# Fitting a nanobody to the helices of a TetR-like domain

The surface this nanobody covered was formed by the target's N-terminus, its first helix and a neighbouring helical stretch. Hydrophobic side chains lay there among lysines and an aspartate. The target was a TetR-like C-terminal domain-containing protein from an unclassified Roseburia.

Target sequence: MLIKITDDIMEEYRKRAEKLENDFFSYEAILLIFRYFKTYKKFILSVYKAGLAYIYLDLFDQELENHMGDMPYNDIHRYKVYFYSGALYNVFLKWLQNGMKEHPSAMASMVTEMLEQGAYPLA

Starting nanobody: QVQLVESGGGLVQAGGSLRLSCAASGSTSSIIVMGWYRQAPGKERELVAAILTGDGKTYYADSVKGRFTISRDNAKNTVYLQMNSLKPEDTAVYYCAALLEGSVSPYWGQGTQVTVSS

Predicted complex (target, then binder):
């Protein structure tokens, strides 16, 4: 049940993301994440409460790896990808848990500003 | 604790229709997904259709898309499976299932037999 429904949710997300033709960390791509996945708040939080949060994190990592293409896996800076995907997932979860008080566009703007400033706000 | 009561199974000719019902009782406010599984003789139990209680998103197995429709009456905690254009391959025991918040395994009904004759 959980896996089949999750796969269906992700397939529709991929179709919408493909139409954007944007970089995974662009403002438009991040906005899509907040707008699309918020509609599944109860289901996503239930998966988290069941101890299966890694299912969605692995899917975000996979999406990012698919967008990166021929990354130089001998470069330590390749781990920036997972740093940002993990942070984005955690921010999204906390936003859901806190009742989605901020508009998705405000969340996407905040995340995009942090990415443009680099890792300093996280250090 | 959740209890599930199924109804509406039976014998029908190919091309016909049936409507299954499943009423949930007990701790129903914790249900996040309701749905239908089926098990044909010699086959594994498969998810046929599901509906999320929060946003109403539906899932359908490829073998039933366009023929089966799942719906939910929120006030009655009841789900329905409208099965149209039935085929002999749809012959199975159909089980209602309800997944509670934070659980990995659903609660099961006792099952109802659907038999589609050629």
């Amino acid at each position: 049940m959980l896996i089949k429904i999750t796969d269906d949710i992700m397939e529709e997300y991929r179709k919408r993301a493909e139409k954007l033709e944007n970089d995974f960390f662009s403002y438009e791509a991040i906005l899509l994440i907040f707008r699309y996945f918020k509609t599944y708040k109860k289901f996503i939080l239930s998966v988290y409460k069941a101890g299966l949060a890694y299912i969605y994190l692995d899917l975000f990592d996979q999406e990012l790896e698919n967008h990166m293409g021929d990354m130089p896996y001998n470069d330590i800076h390749r781990y920036k990808v997972y740093f940002y995907s993990g942070a984005l997932y955690n921010v999204f979860l906390k936003w859901l848990q806190n009742g989605m008080k901020e508009h998705p566009s405000a969340m996407a703007s905040m995340v995009t500003e942090m990415l443009e400033q680099g890792a300093y706000p996280l250090a | 604790q959740v209890q599930l009561v199924e109804s509406g199974g039976g014998l029908v000719q190919a091309g016909g229709s049936l409507r299954l019902s499943c009423a949930a009782s007990g701790s129903t406010s914790s249900i996040i997904v309701m749905g239908w599984y089926r098990q044909a003789p010699g086959k594994e139990r498969e998810l046929v259709a599901a509906i999320l209680t929060g946003d109403g998103k539906t899932y359908y197995a490829d073998s039933v898309k366009g023929r089966f429709t799942i719906s939910r009456d929120n006030a009655k905690n009841t789900v329905y499976l409208q099965m149209n254009s039935l085929k002999p391959e749809d012959t199975a025991v159909y089980y209602c299932a309800a997944l509670l918040e934070g659980s990995v395994s659903p609660y099961w009904g006792q099952g109802t037999q659907v038999t589609v004759s050629s």

All structures and binding outcomes here were computed, not measured. Each variant was made from the best design so far, called the parent. Numbering runs sequentially along each chain rather than following an antibody scheme, and residues belong to the nanobody unless marked as the target's.

## CDR2 and CDR3 across the helices

The first variant combined Tyr59→Gln and Gly102→Ser. In CDR2, Tyr59 had rested on target Lys4 and Asp8, while in CDR3 the Gly102 backbone hydrogen-bonded to target Ser46. The predicted outcome was a far looser binder than the parent. No reliable pose emerged, so the cause was uncertain: glutamine may have sacrificed the ring's packing, or serine may have strained the loop.

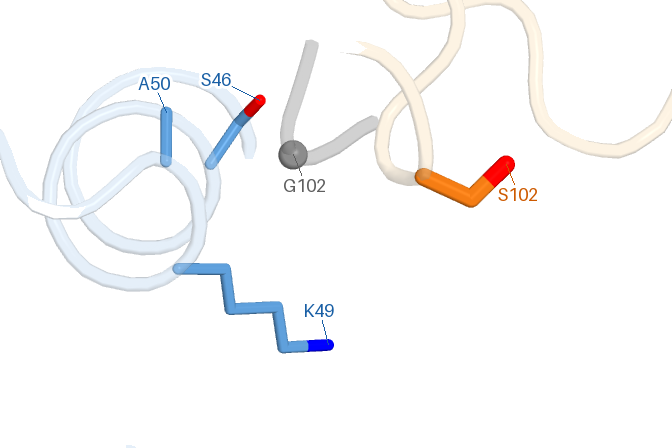
Gly102→Ser laid onto the parent's pose near target Ser46, Lys49 and Ala50, with the old residue gray, the new one orange and the target's blue. Here and below, any dashes link polar atoms that lie close in one sampled model; the description keeps to bonds found in a majority of the models.

Next came Ala50→Pro and Ser103→Thr. Ala50 had grazed target Ile5, and Ser103 had just reached target Leu2 and Ala50. The prediction: a worse binder. Pro50 settled against target Ile5 and Tyr59 gained a hydrogen bond to target Tyr40, but Asp55 left that ring and Lys57 lost its salt bridge to target Asp8. The rigid proline may have shifted CDR2.

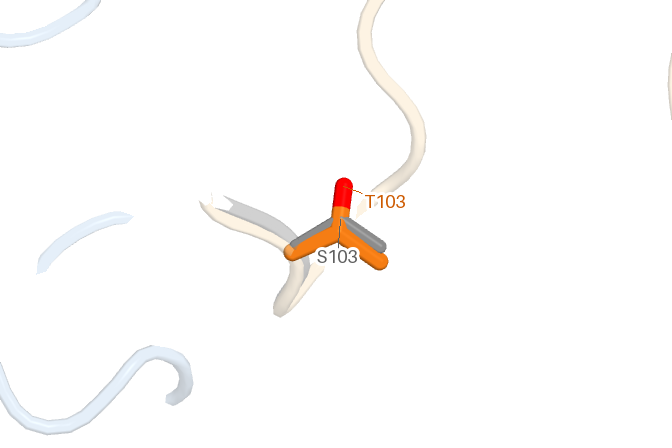
Ser103→Thr, with no target residue close enough to draw.

## Around target Phe43 and Ser46

Ile32→Thr and Val33→Arg both altered CDR1. Ile32 had brushed target Phe43 and Ser46, while Val33 nestled among target Met1, Ile5 and Phe43. Modeling suggested that the binder lost much of its affinity. It could not be placed with confidence, plausibly because a long, charged arginine suited that hydrophobic cluster poorly.

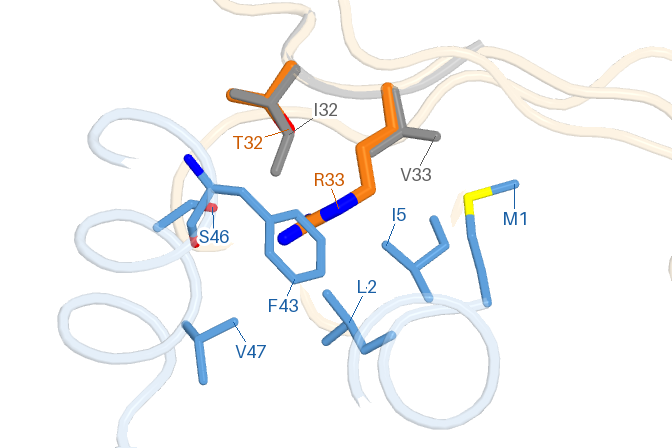
Val33→Arg and Ile32→Thr on the parent's pose, near target Met1, Ile5, Phe43 and Ser46.

Ile32→Met and Ser103→Gly changed two light contacts, the first with target Phe43 and Ser46, the second with target Leu2 and Ala50. Compared with the parent, this variant was predicted to bind more weakly. Met32 pressed closer to both partners, while Gly103 only skimmed target Leu2. Those contacts did not readily explain the decline, though added flexibility might have carried a cost.

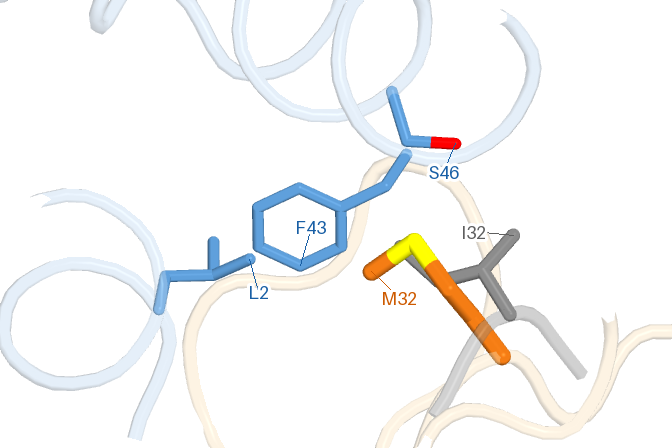
Ile32→Met beside target Leu2, Phe43 and Ser46.

## CDR2 between target Ile5 and Tyr40

Asp55→Leu and Glu101→Val replaced two acids. Asp55 had lain against target Tyr40, and Glu101 had formed a salt bridge with target Lys49. Against this target, the pair made for a much worse predicted binder, with no trustworthy pose. Valine could not keep the salt bridge, and removing negative charge beside several target lysines probably hurt.

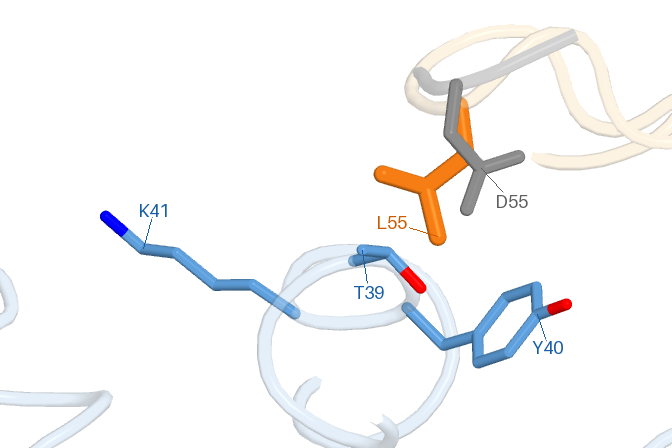
Asp55→Leu on the parent's pose, near target Thr39, Tyr40 and Lys41.

Asp55→Asn and Tyr59→Phe revisited the residues touching target Tyr40 and target Lys4 and Asp8, respectively. Swapped into the parent, they boosted predicted binding, and both were carried forward. Asn55 hydrogen-bonded to the backbone of target Thr39, and Phe59 lay across target Ile5, Asp8 and Ile9. Thr53 gained a hydrogen bond to target Lys42, although Lys57 lost its contacts with target Asp8 and Ile9, salt bridge included.

Unlike aspartate, asparagine can donate a side-chain hydrogen bond, and a ring without a hydroxyl may have suited the isoleucines better. Either swap, or both, could have supplied the gain.

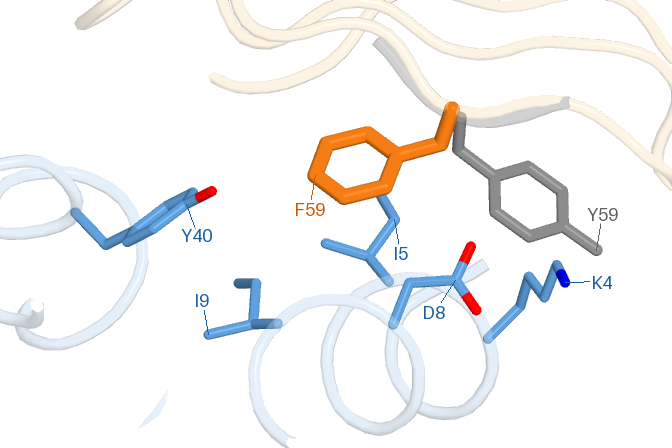
Tyr59→Phe among target Lys4, Ile5, Asp8, Ile9 and Tyr40.

The new parent received Ala50→Tyr and Leu52→Val. Ala50 had scarcely met target Ile5, whereas Leu52 sat against target Ile5, Tyr40 and Phe43. The binder came out looser in the prediction. Tyr50 reached target Ile5 and hydrogen-bonded to target Asp8, but Val52 kept only target Tyr40. Ile32 slipped off target Ser46, and target Met1 lost both Val33's packing and its backbone hydrogen bond with framework Tyr37. The bulky tyrosine and shorter valine may together have tilted the nanobody.

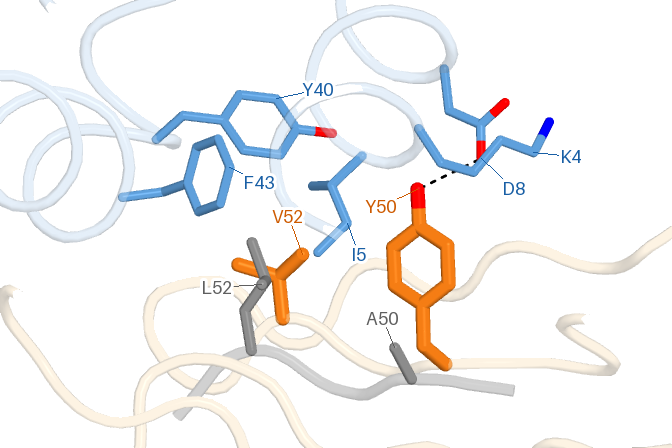
Leu52→Val and Ala50→Tyr near target Ile5, Asp8, Tyr40 and Phe43.

## The target's N-terminus and first helix

Ile32→Leu was paired with Leu99→Phe. In this parent, Ile32 leaned on target Lys42, Phe43 and Ser46, and Leu99 on target Leu2. The computed result: a far worse binder, without a dependable pose. Both swaps preserved hydrophobic character, so side-chain shape or size was the likelier problem.

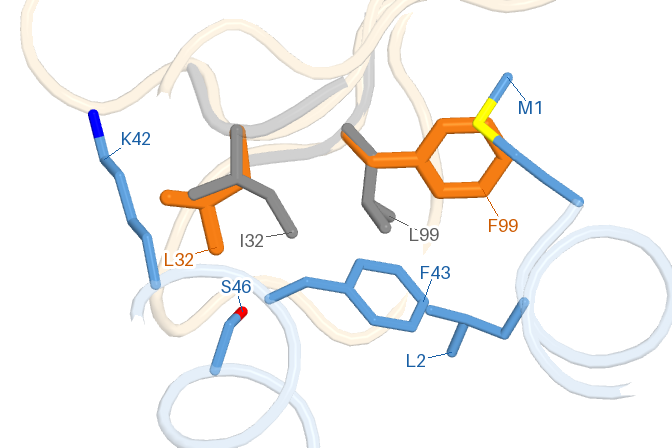
Ile32→Leu and Leu99→Phe on the parent's pose, near target Met1, Leu2, Lys42, Phe43 and Ser46.

Val33→Ser and Asn55→Ser followed. Val33 had contacted target Met1, Ile5 and Phe43, and Asn55 had bonded to the backbone of target Thr39. Modeling suggested a large loss of affinity and left the complex uncertain. Serine was perhaps too polar for the first site or too short for the second.

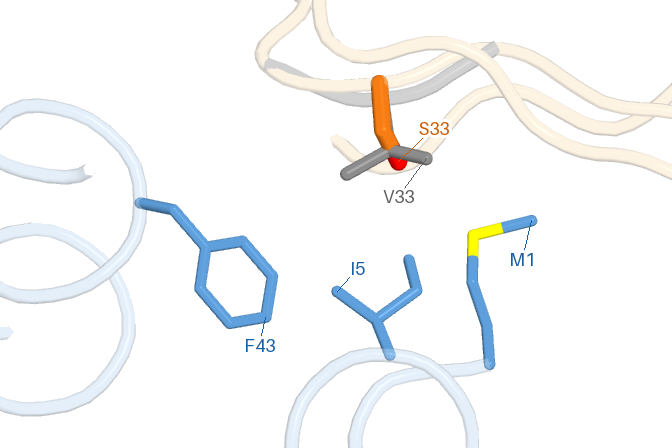
Val33→Ser on the parent's pose, facing target Met1, Ile5 and Phe43.

Leu52→Asn came with Phe59→Tyr. Leu52 had covered target Ile5, Tyr40 and Phe43, and Phe59 had covered target Ile5, Asp8 and Ile9. Set against the parent, the variant was expected to bind far more weakly, and no convincing pose appeared. Because the starting design had docked with Tyr59, suspicion fell more on the polar asparagine in a hydrophobic spot, though it was never tested alone.

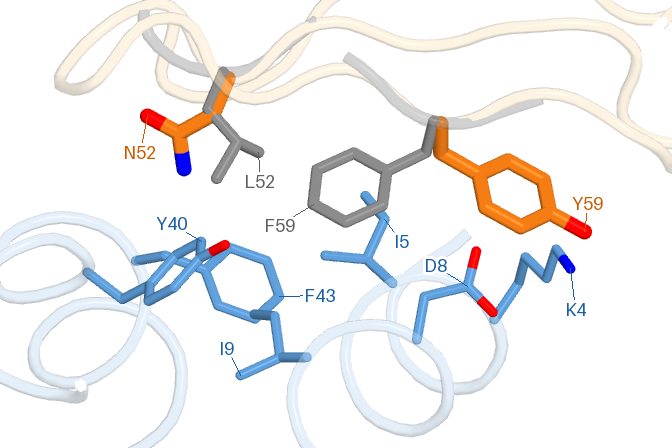
Phe59→Tyr and Leu52→Asn on the parent's pose, near target Ile5, Asp8, Ile9, Tyr40 and Phe43.

## The stretch from target Thr39 to Ala50

Thr53→Ser and Gly54→Arg both faced target Lys42, which Thr53 had hydrogen-bonded and Gly54 had lightly touched. These swaps made for a much worse binder in the model. With no clear pose to inspect, one reasonable guess was repulsion between the arginine and target Lys41 and Lys42.

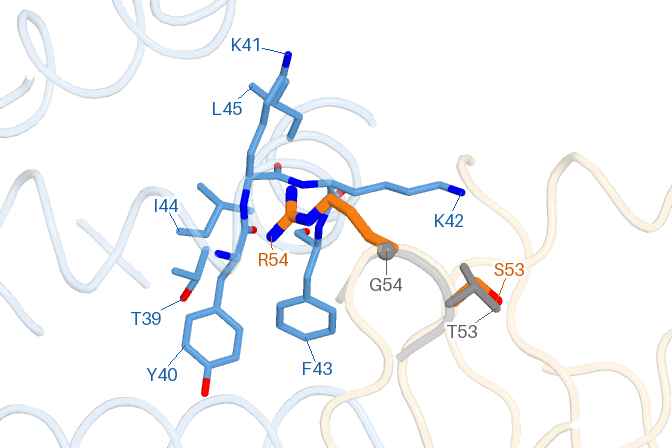
Gly54→Arg and Thr53→Ser on the parent's pose, along target Thr39 to Leu45.

Lys57→Asn and Gly102→Tyr replaced a lysine resting on target Tyr40 and the glycine bonded to target Ser46. Introduced into the parent, they severely impaired predicted binding, and the placement became unreliable. A large ring may not have fitted where the CDR3 backbone approached the helix, and asparagine offered less reach than lysine.

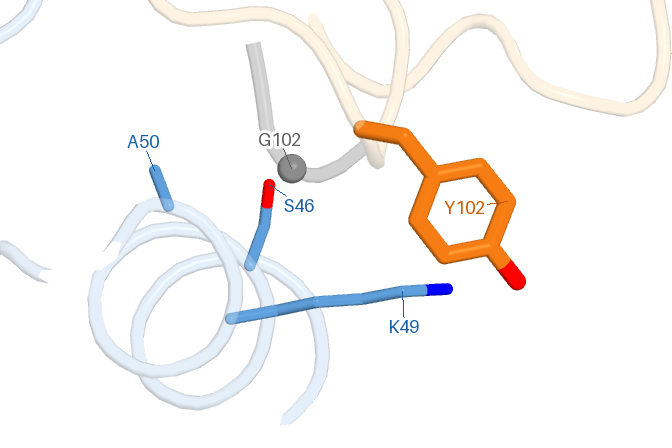
Gly102→Tyr on the parent's pose, beside target Ser46, Lys49 and Ala50.

Gly54→Arg was then combined with Leu99→Gly. Gly54 had grazed target Lys42, and Leu99 had sat on target Leu2. The modeled outcome was a far looser binder with no settled pose. Charge repulsion was again plausible, as was the loss of leucine's hydrophobic contact.

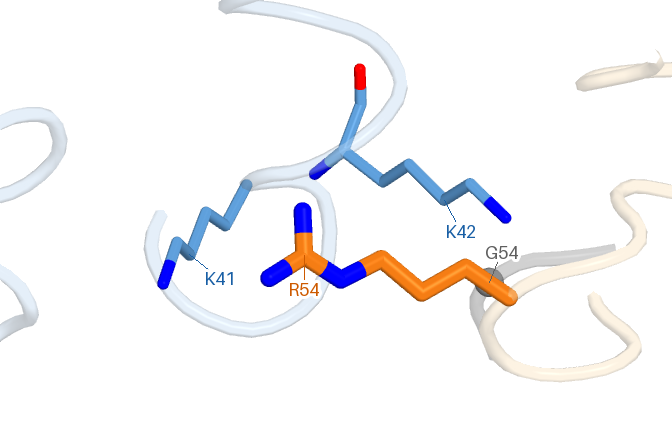
Gly54→Arg on the parent's pose, next to target Lys41 and Lys42.

Gly35→Asn and Gly102→Arg added side chains to two glycines, one just touching target Met1 and the other bonded through its backbone to target Ser46. The prediction: a much worse binder. No credible complex formed, perhaps because of crowding at either site or because arginine sat near target Lys49.

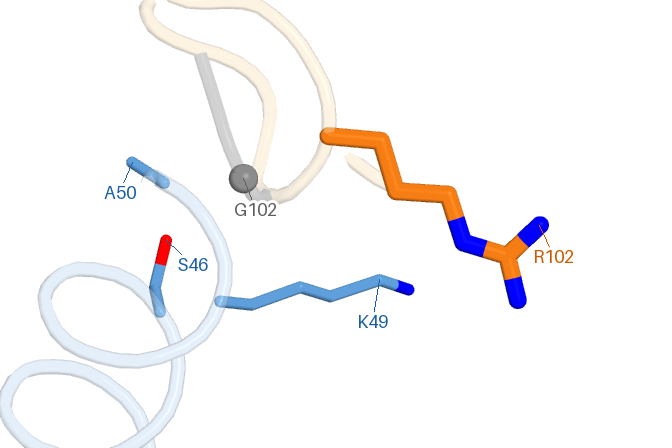
Gly102→Arg on the parent's pose, near target Ser46, Lys49 and Ala50.

Val33→Ile and Gly102→Ser enlarged the valine among target Met1, Ile5 and Phe43 and the glycine at target Ser46. Modeling suggested that affinity fell sharply, and the pose was again doubtful. Every variant replacing Gly102 had fared badly, suggesting a need for glycine's size or backbone freedom, although each carried a second swap. Here, isoleucine might also have overfilled its site.

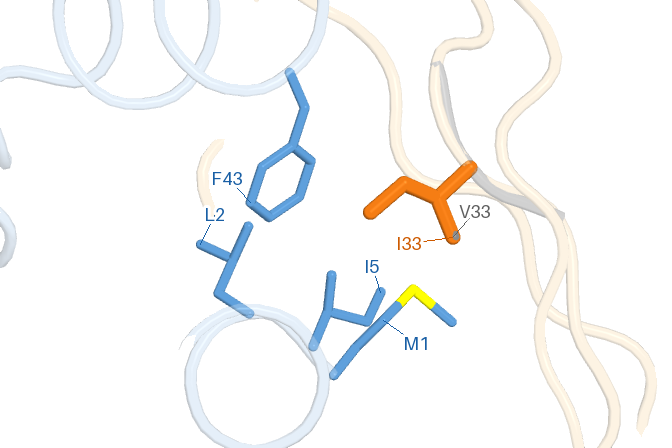
Val33→Ile on the parent's pose, among target Met1, Leu2, Ile5 and Phe43.

Gly54→Glu and Ser103→Tyr altered glancing contacts, the first with target Lys42 and the second with target Leu2 and Ala50. Versus the parent, this variant was predicted to bind more tightly, and both swaps were kept. Glu54 lay against target Tyr40 and Lys42 and hydrogen-bonded to the backbone of target Lys41, Lys42 and Phe43. Tyr103 only brushed target Leu2, Ser46 and Ala50. Leu99 regained target Met1, while Ile32 eased off target Lys42 and Ser46, and Leu52 off target Phe43.

The carboxylate probably capped exposed backbone NH groups at the start of a helical segment, with nearby lysines favoring its charge. The contacts pointed toward glutamate, but no variant separated its contribution from tyrosine's.

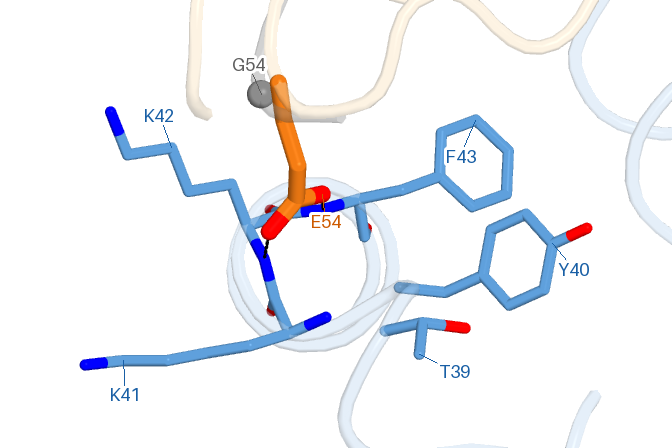
Gly54→Glu beside target Thr39, Tyr40, Lys41, Lys42 and Phe43.

## The whole interface

The best design carried Gly54→Glu, Asp55→Asn, Tyr59→Phe and Ser103→Tyr. Its predicted binding was far better than the starting nanobody's, with moderate confidence in the modeled interface.

Final nanobody: QVQLVESGGGLVQAGGSLRLSCAASGSTSSIIVMGWYRQAPGKERELVAAILTENGKTFYADSVKGRFTISRDNAKNTVYLQMNSLKPEDTAVYYCAALLEGYVSPYWGQGTQVTVSS

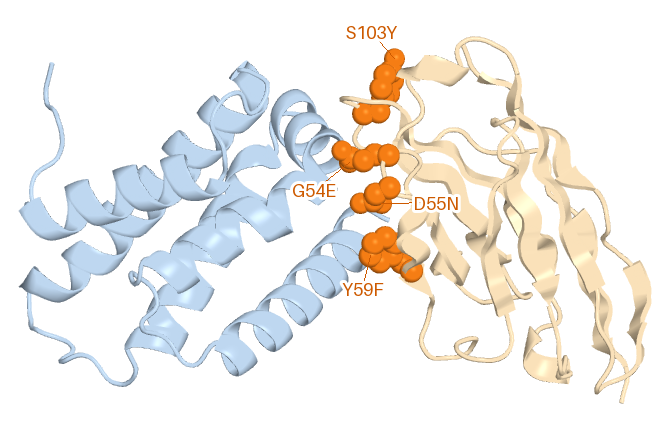
The final complex, with the target pale blue, the nanobody pale orange and the side chains changed from the start as orange spheres.

The predictions favored a closely fitted hydrophobic centre. Ile32, Val33, Leu52, Phe59 and Leu99 covered target Met1, Leu2, Ile5, Ile9, Tyr40 and Phe43. Framework Tyr37 and Leu47 held the target's N-terminus, and Val104 met the target's own Leu52.

Around that centre, they favored polar groups matched to the target's backbone and lysines: glutamate at 54, asparagine at 55, Glu101 paired with target Lys49, and Gly102 lying close to target Ser46. Position 103 made only light contact.

Since swaps always came in pairs, the cautions remain inferences. The predictions argued against polar residues at 33 or 52, arginine at 54, proline or bulk at 50, large size changes at 99, hydrophobic replacements at 55 and 101 together, and any side chain at 102.